# Fitting a minibinder to an alpha-SNAP-like helical surface

How does a small protein grip a surface that mixes tiny side chains, aromatic rings and charges? Our target, an alpha-soluble NSF attachment protein-like sequence from Protostomia, poses that problem. Its site combines helical alanines and aromatics with basic residues and a polar loop, so a binder has both shape and polarity to match.

The target sequence: MADNEQKAMQLMAEAEKKLNSSKTFLGSLFGGSSKVEEAVDCYLRAANLFKMAKKWPQAGQAFCNAAQLHLKAGVRHDAATNFVDASNCYKKCDPNGM

The starting binder, 82 residues long: SPEEIRARRRRLIYVRYAYIEVMLGLLRGETDSPADAAELAEIRREFERLAEAAKKDPGSQELVDRFAELVERLFAIDRRQQ

Predicted complex (target, then binder):
């Protein structure tokens, strides 16, 4: 059974793979936005698993990656939410942020 | 380590900067309150000032705190629009 951190790392890699496939000529013609939505889902799932593993910098980065994809898709309010979640993760890294 | 602390500060500044930029865009034209419109204008001016300062010192704890203050002010406005 893979632990939460290892599963999160796999989801990060899966998201990158989906994004690369959306950039090919055929990918952009036949479903580029669907692959981006799947990549967002992978990043958010990874972020939650990193949080469960208390890997706060990695969780914050996963939320940032999701936020950037939401910005590119024009979904600004969701991007703002993801940036708040990233901020909260980075605060937990800071001893004074507890 | 001092480098880890500074890196965390840069990340906090970045994500708070990004949040503020998005929210200033979203809330512009969404408020009917003159007080909230004035508050948004003041937040925008301070945001621009802090953004310039962050280019010169992206790991400053003072800037981390000043960006957090703007985030809280925007939370309050956003909550009132809900």
């Amino acid at each position: 059974m893979a632990d939460n951190e290892q599963k999160a790392m796999q989801l990060m890699a899966e998201a990158e793979k989906k994004l690369n496939s959306s950039k090919t000529f055929l990918g952009s013609l036949f479903g580029g936005s669907s692959k981006v939505e799947e990549a967002v889902d992978c990043y958010l799932r990874a972020a939650n698993l990193f949080k469960m593993a208390k890997k706060w910098p990695q969780a914050g980065q996963a939320f940032c990656n999701a936020a950037q994809l939401h910005l590119k898709a024009g979904v600004r309010h969701d991007a703002a939410t993801n940036f708040v979640d990233a901020s909260n993760c980075y605060k937990k890294c800071d001893p004074n942020g507890m | 380590s001092p480098e880890e602390i500074r890196a965390r500060r840069r990340r906090l500044i970045y994500v708070r900067y990004a949040y503020i930029e998005v929210m200033l865009g979203l809330l512009r034209g969404e408020t009917d309150s003159p007080a909230d419109a004035a508050e948004l204008a003041e937040i925008r001016r301070e945001f621009e000032r802090l953004a310039e300062a962050a280019k010169k010192d992206p790991g400053s704890q003072e800037l981390v705190d000043r960006f957090a203050e703007l985030v809280e002010r925007l939370f309050a406005i956003d909550r009132r629009q809900q």

Every structure and binding outcome here comes from computation, and none has been measured. The binder meets the target mainly through its first helix. Each variant makes one substitution in the parent sequence, meaning the best design so far, and is compared with it.

## 1. L12S

Is L12S worth ordering? No, predicted binding drops sharply. Binder Leu12 rests against the target's Ser87 and Tyr90, while the serine variant has no reliably modelled pose. Serine is short and polar, so it probably gives up useful nonpolar contact with the ring.

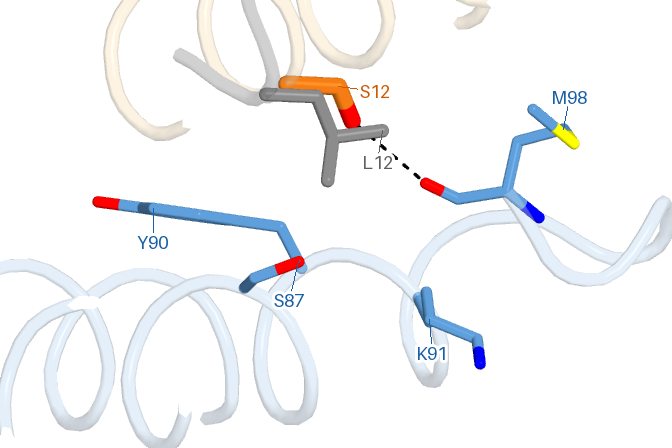
L12S near target Ser87 and Tyr90, with the old side chain gray, the new one orange and target residues blue. Throughout, dashed lines are the polar contacts of just the one model drawn; the text follows the consensus of the predictions, so the two can differ.

## 2. A18L

How does A18L alter the interaction? The modelled interaction is greatly diminished. Binder Ala18 touches target Phe83 with just a methyl group, and with leucine there the docking becomes uncertain. The larger side chain may simply lack room.

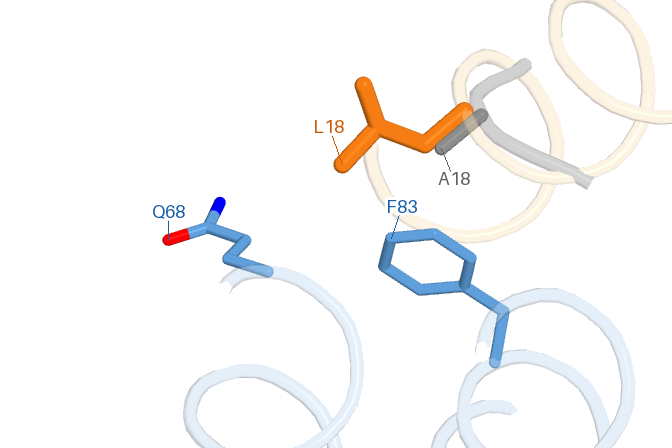
A18L beside target Gln68 and Phe83.

## 3. V22Q

On a budget reserved for improvements, does V22Q qualify? It doesn't; computed binding falls steeply. Binder Val22 leans on target Arg76, and no convincing complex emerges with glutamine. An arginine contact can involve its carbon stem as well as its charged tip, so a polar amide may be a poor replacement.

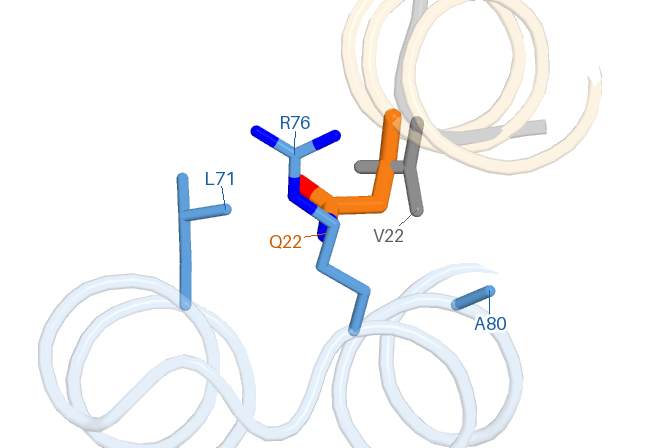
V22Q with target Leu71, Arg76 and Ala80.

## 4. V22R

What verdict does V22R earn? Strongly unfavourable, according to the prediction. Valine's contact with target Arg76 gives way to an unresolved binding pose. Bringing a long, positive side chain up to another arginine plausibly costs both fit and electrostatic comfort.

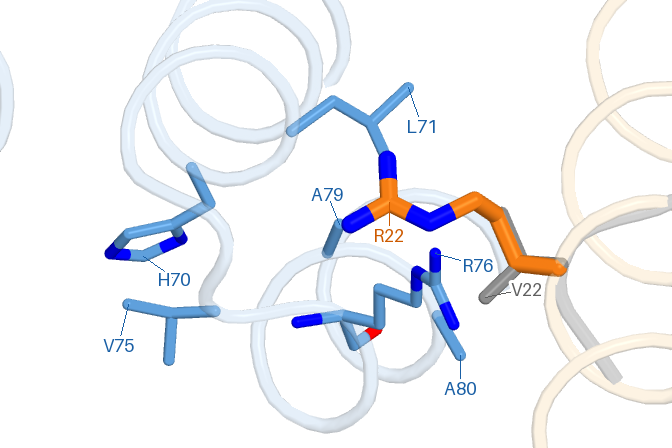
V22R laid onto the parent's pose, near target Leu71, Arg76, Ala79 and Ala80.

## 5. R11F

Does R11F tighten or loosen the modelled complex? It loosens it considerably. Binder Arg11 lies against target Tyr90, but the phenylalanine variant cannot be placed with confidence. Although rings can stack, this one may not reproduce arginine's flexible reach or the attraction of a cation to an aromatic face.

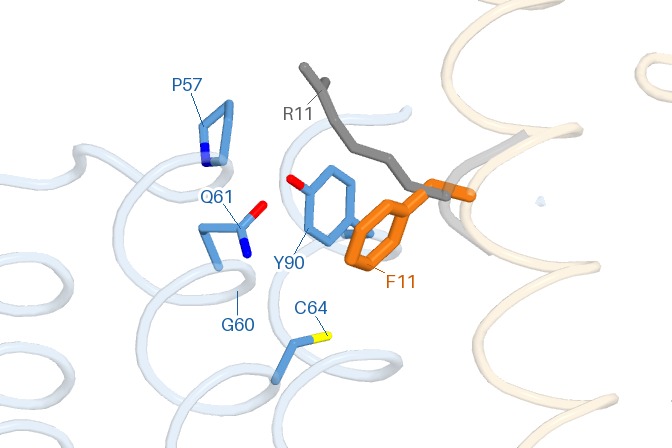
R11F with target Gln61, Cys64 and Tyr90.

## 6. L12F

Would L12F bind better or worse than the parent sequence? Much worse, by prediction. Leucine's packing against target Ser87 and Tyr90 again gives way to an uncertain pose. With both serine and phenylalanine faring badly, binder position 12 seems to need leucine's size and shape as well as its greasiness.

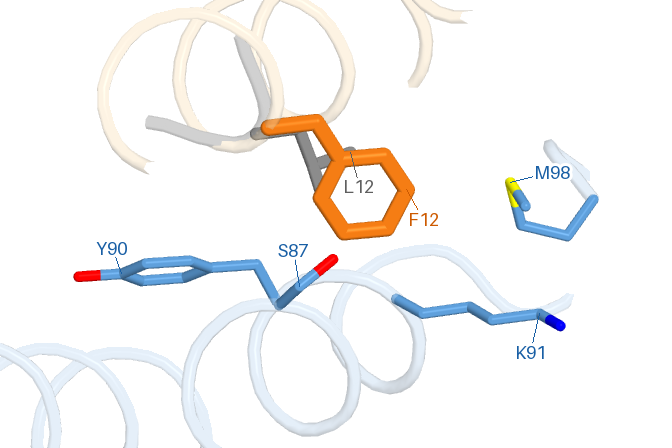
L12F near target Ser87, Tyr90 and Lys91.

## 7. L26E

What does L26E do to the interaction? It leaves the computed interaction essentially unaltered. Binder Leu26 touches target Arg76 and His77. Glutamate keeps the Arg76 contact and adds a salt bridge to it, while binder Met23 takes over at His77. The ion pair may only repay the lost leucine packing and the cost of shedding water.

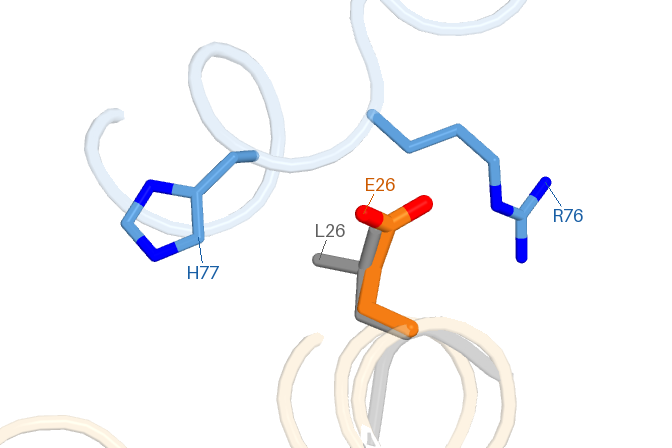
L26E beside target Arg76 and His77.

## 8. V71I

Does V71I make the cut for synthesis? No, expected binding goes down heavily. Val71, in the binder's third helix, has no persistent contact with the target, yet the isoleucine variant lacks a dependable pose. The contacts don't explain this, though disturbed packing within the binder is possible.

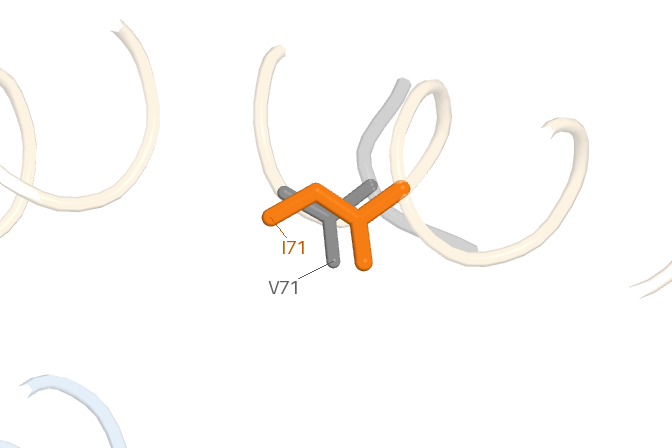
V71I, with no target residue close enough to be drawn.

## 9. V22I

How should we judge V22I? Highly favourable; predicted binding rises greatly. Binder Val22 reaches only target Arg76, whereas isoleucine also meets Leu71, Ala79, Ala80 and Phe83. Binder Tyr14 gains contact with Phe83 too. The extra carbon appears to fill a largely nonpolar hollow while preserving valine's branching near the backbone. V22I joins the parent sequence.

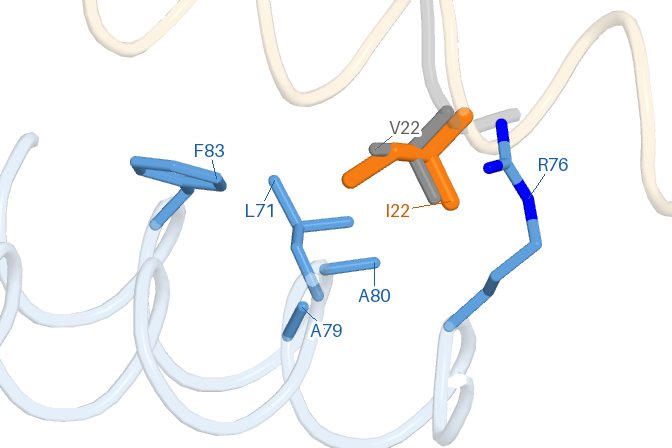
V22I among target Leu71, Arg76, Ala79, Ala80 and Phe83.

## 10. I22D

Is the modelled complex tighter or looser with I22D? Far looser. Binder Ile22 nestles among target Leu71, Arg76, Ala79, Ala80 and Phe83, and aspartate leaves no trustworthy pose. An acid could in principle pair with Arg76, but burying its charge among nonpolar neighbours probably costs too much.

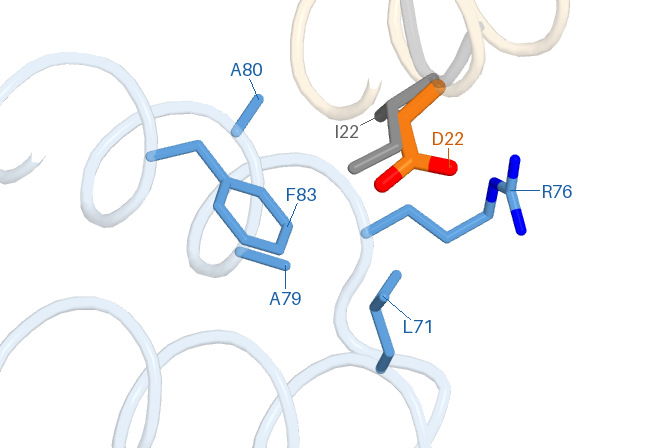
I22D laid onto the parent's pose, with target Leu71, Arg76, Ala79, Ala80 and Phe83.

## 11. D65I

Should D65I go on the order? There is little reason, as predicted binding is about the same. Asp65, in the binder's third helix, only grazes target Met98. Isoleucine makes fuller contact, and binder Val64 joins in. Methionine suits nonpolar partners, but this one ends the target chain and may be too mobile to reward them.

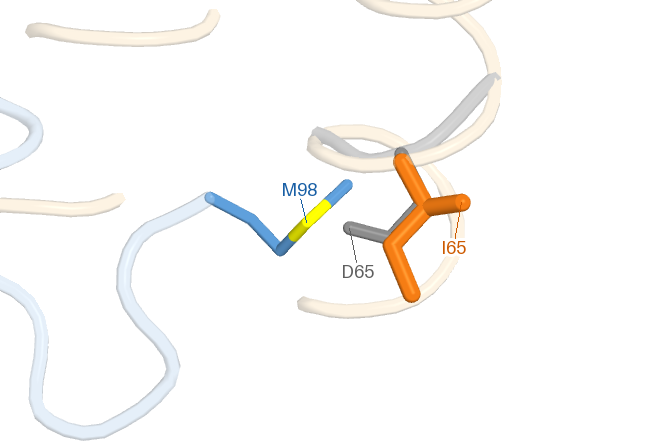
D65I next to target Met98.

## 12. R16E

How does the interaction respond to R16E? It is sharply diminished in the model. Binder Arg16 hydrogen-bonds to target Ser87 and the backbone of Met98, despite sitting near the positive Lys91. Glutamate loses both bonds and only brushes that lysine, although binder Asp78 gains a hydrogen bond to target His77. Arginine's reach and hydrogen-bond donors apparently matter more than the nearby like charge.

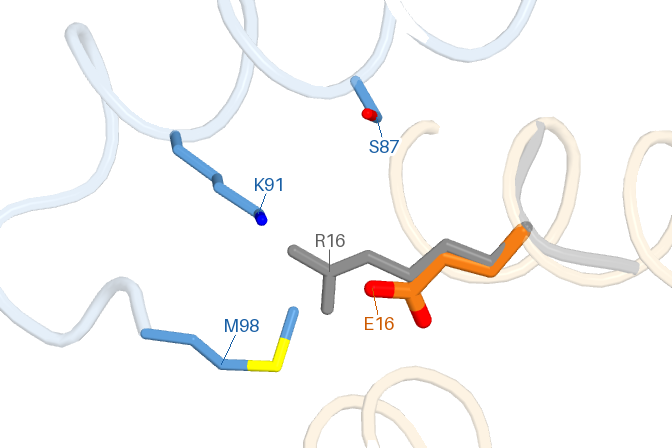
R16E with target Ser87, Lys91 and Met98.

## 13. I22T

If only gains justify the expense, does I22T qualify? It doesn't; computed binding is far weaker. Threonine retains isoleucine's contacts with target Leu71 and Arg76 but loses Ala79, Ala80 and Phe83. Binder Tyr14 and Val15 also slip off Phe83, and Arg16 loses its bond to the target's Met98 backbone. Branching alone seems insufficient when the side chain is shorter and polar.

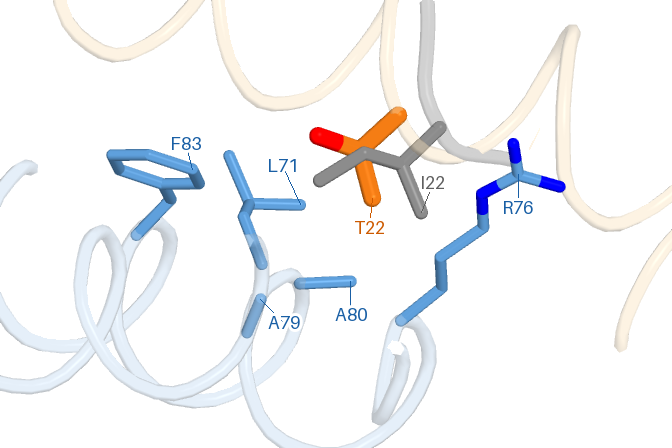
I22T among target Leu71, Arg76, Ala79, Ala80 and Phe83.

## 14. R8N

What is the verdict on R8N? Favourable; predicted binding goes up. In the parent sequence, binder Arg8 touches target Cys93 and Asp94, forming a salt bridge with the latter. Asparagine instead hydrogen-bonds to the backbone of target Tyr90, and binder Arg9 takes up the bridge to Asp94. The gain may come from adding a short polar link while a neighbour preserves the ion pair. R8N is carried forward alongside V22I.

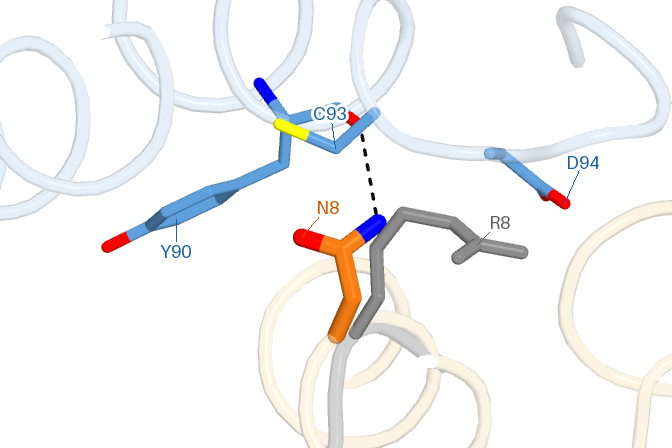
R8N with target Tyr90, Cys93 and Asp94.

## 15. V15Y

Does V15Y strengthen or weaken the computed complex? It weakens it greatly. Tyrosine keeps valine's contacts with target Phe83, Ala86, Ser87 and Tyr90 and adds Cys64, and binder Asn8 and Met23 gain packing too. However, binder Leu12 leaves target Asp94, Tyr14 leaves Phe83, and Arg16 loses its hydrogen bond to Ser87. The bulky ring probably shifts the helix out of its preferred seat.

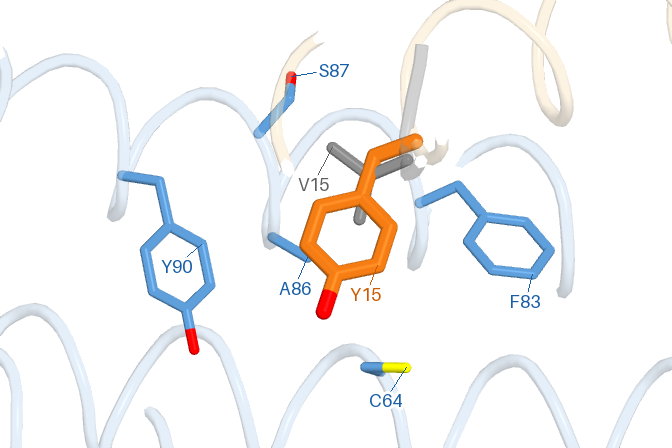
V15Y against target Cys64, Phe83, Ala86, Ser87 and Tyr90.

## 16. I5W

Would an order of I5W buy better or worse binding? Neither; the prediction hardly moves. Near the start of the binder's first helix, isoleucine and tryptophan both rest on target Pro95, though the variant loses the bridge from binder Arg9 to target Asp94. This edge seems to accommodate a large ring without a net benefit.

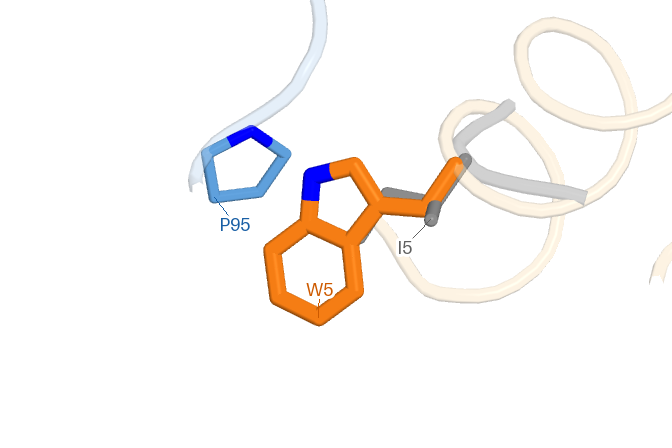
I5W beside target Pro95.

## 17. L26I

What effect does L26I have on the interaction? The modelled strength is nearly unaltered. Isoleucine, like leucine, touches target Arg76 and His77, while binder Met23 picks up target Ala80 and binder Val64 picks up Met98. Taken with the glutamate result, this suggests that binder position 26 is forgiving.

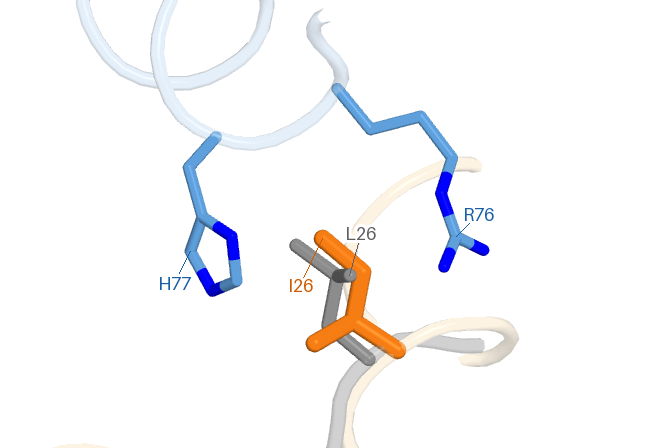
L26I beside target Arg76 and His77.

## 18. I22Y

Does I22Y earn a share of the budget? No, expected binding falls a long way. Of isoleucine's partners on the target, tyrosine keeps only Arg76, losing Leu71, Ala79, Ala80 and Phe83. Binder Leu12 and Leu26 also part from target Asp94 and His77, respectively, although binder Val64 gains Met98. The ring appears too large for the hollow.

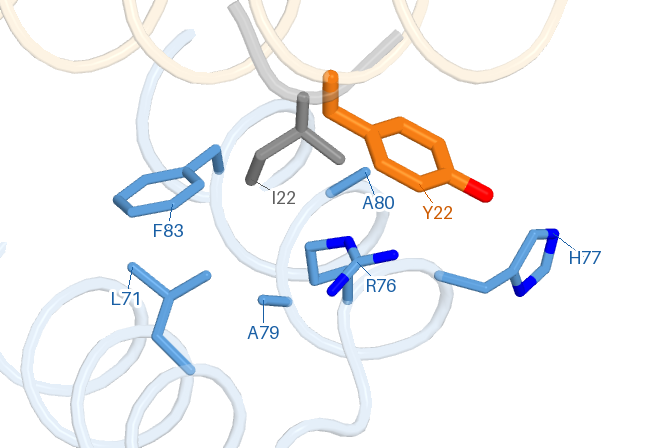
I22Y with target Leu71, Arg76, Ala79, Ala80 and Phe83.

## What this target wants from a binder

The best design carries V22I and R8N. It is predicted to bind far better than the starting binder, with a confidently modelled interface.

Its sequence: SPEEIRANRRRLIYVRYAYIEIMLGLLRGETDSPADAAELAEIRREFERLAEAAKKDPGSQELVDRFAELVERLFAIDRRQQ

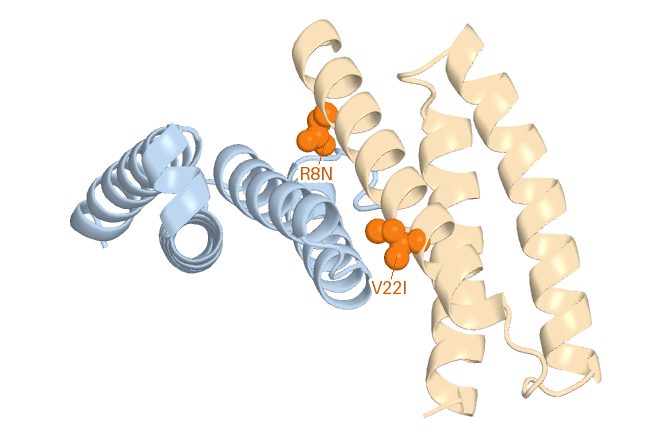
The final complex, with the target pale blue, the binder pale orange and the side chains changed from the start as orange spheres.

The predictions favour a first helix with closely sized nonpolar side chains. Binder position 22 does best with isoleucine, in the hollow formed by target Leu71, Arg76, Ala79, Ala80 and Phe83. Leu12, Val15 and Ala18 continue that surface along the target helix from Phe83 to Tyr90. Binder Tyr19 and Phe75 also cover target Val84, and Tyr14 hydrogen-bonds to Gln68, though these positions are untested.

Among polar residues, the models favour Arg11 against target Tyr90, Arg16 bonding to Ser87 and the Met98 backbone, and Asn8 bonding to the Tyr90 backbone, with binder Arg9 pairing with Asp94. Binder positions 5, 26 and 65 tolerate the substitutions tried without a predicted gain.

The computed results argue against polar, charged or aromatic residues at binder position 22, extra bulk at 15 or 18, serine or phenylalanine at 12, and replacing Arg11 with phenylalanine or Arg16 with glutamate. Binder Val71 is also best kept, even though it makes no lasting contact with the target.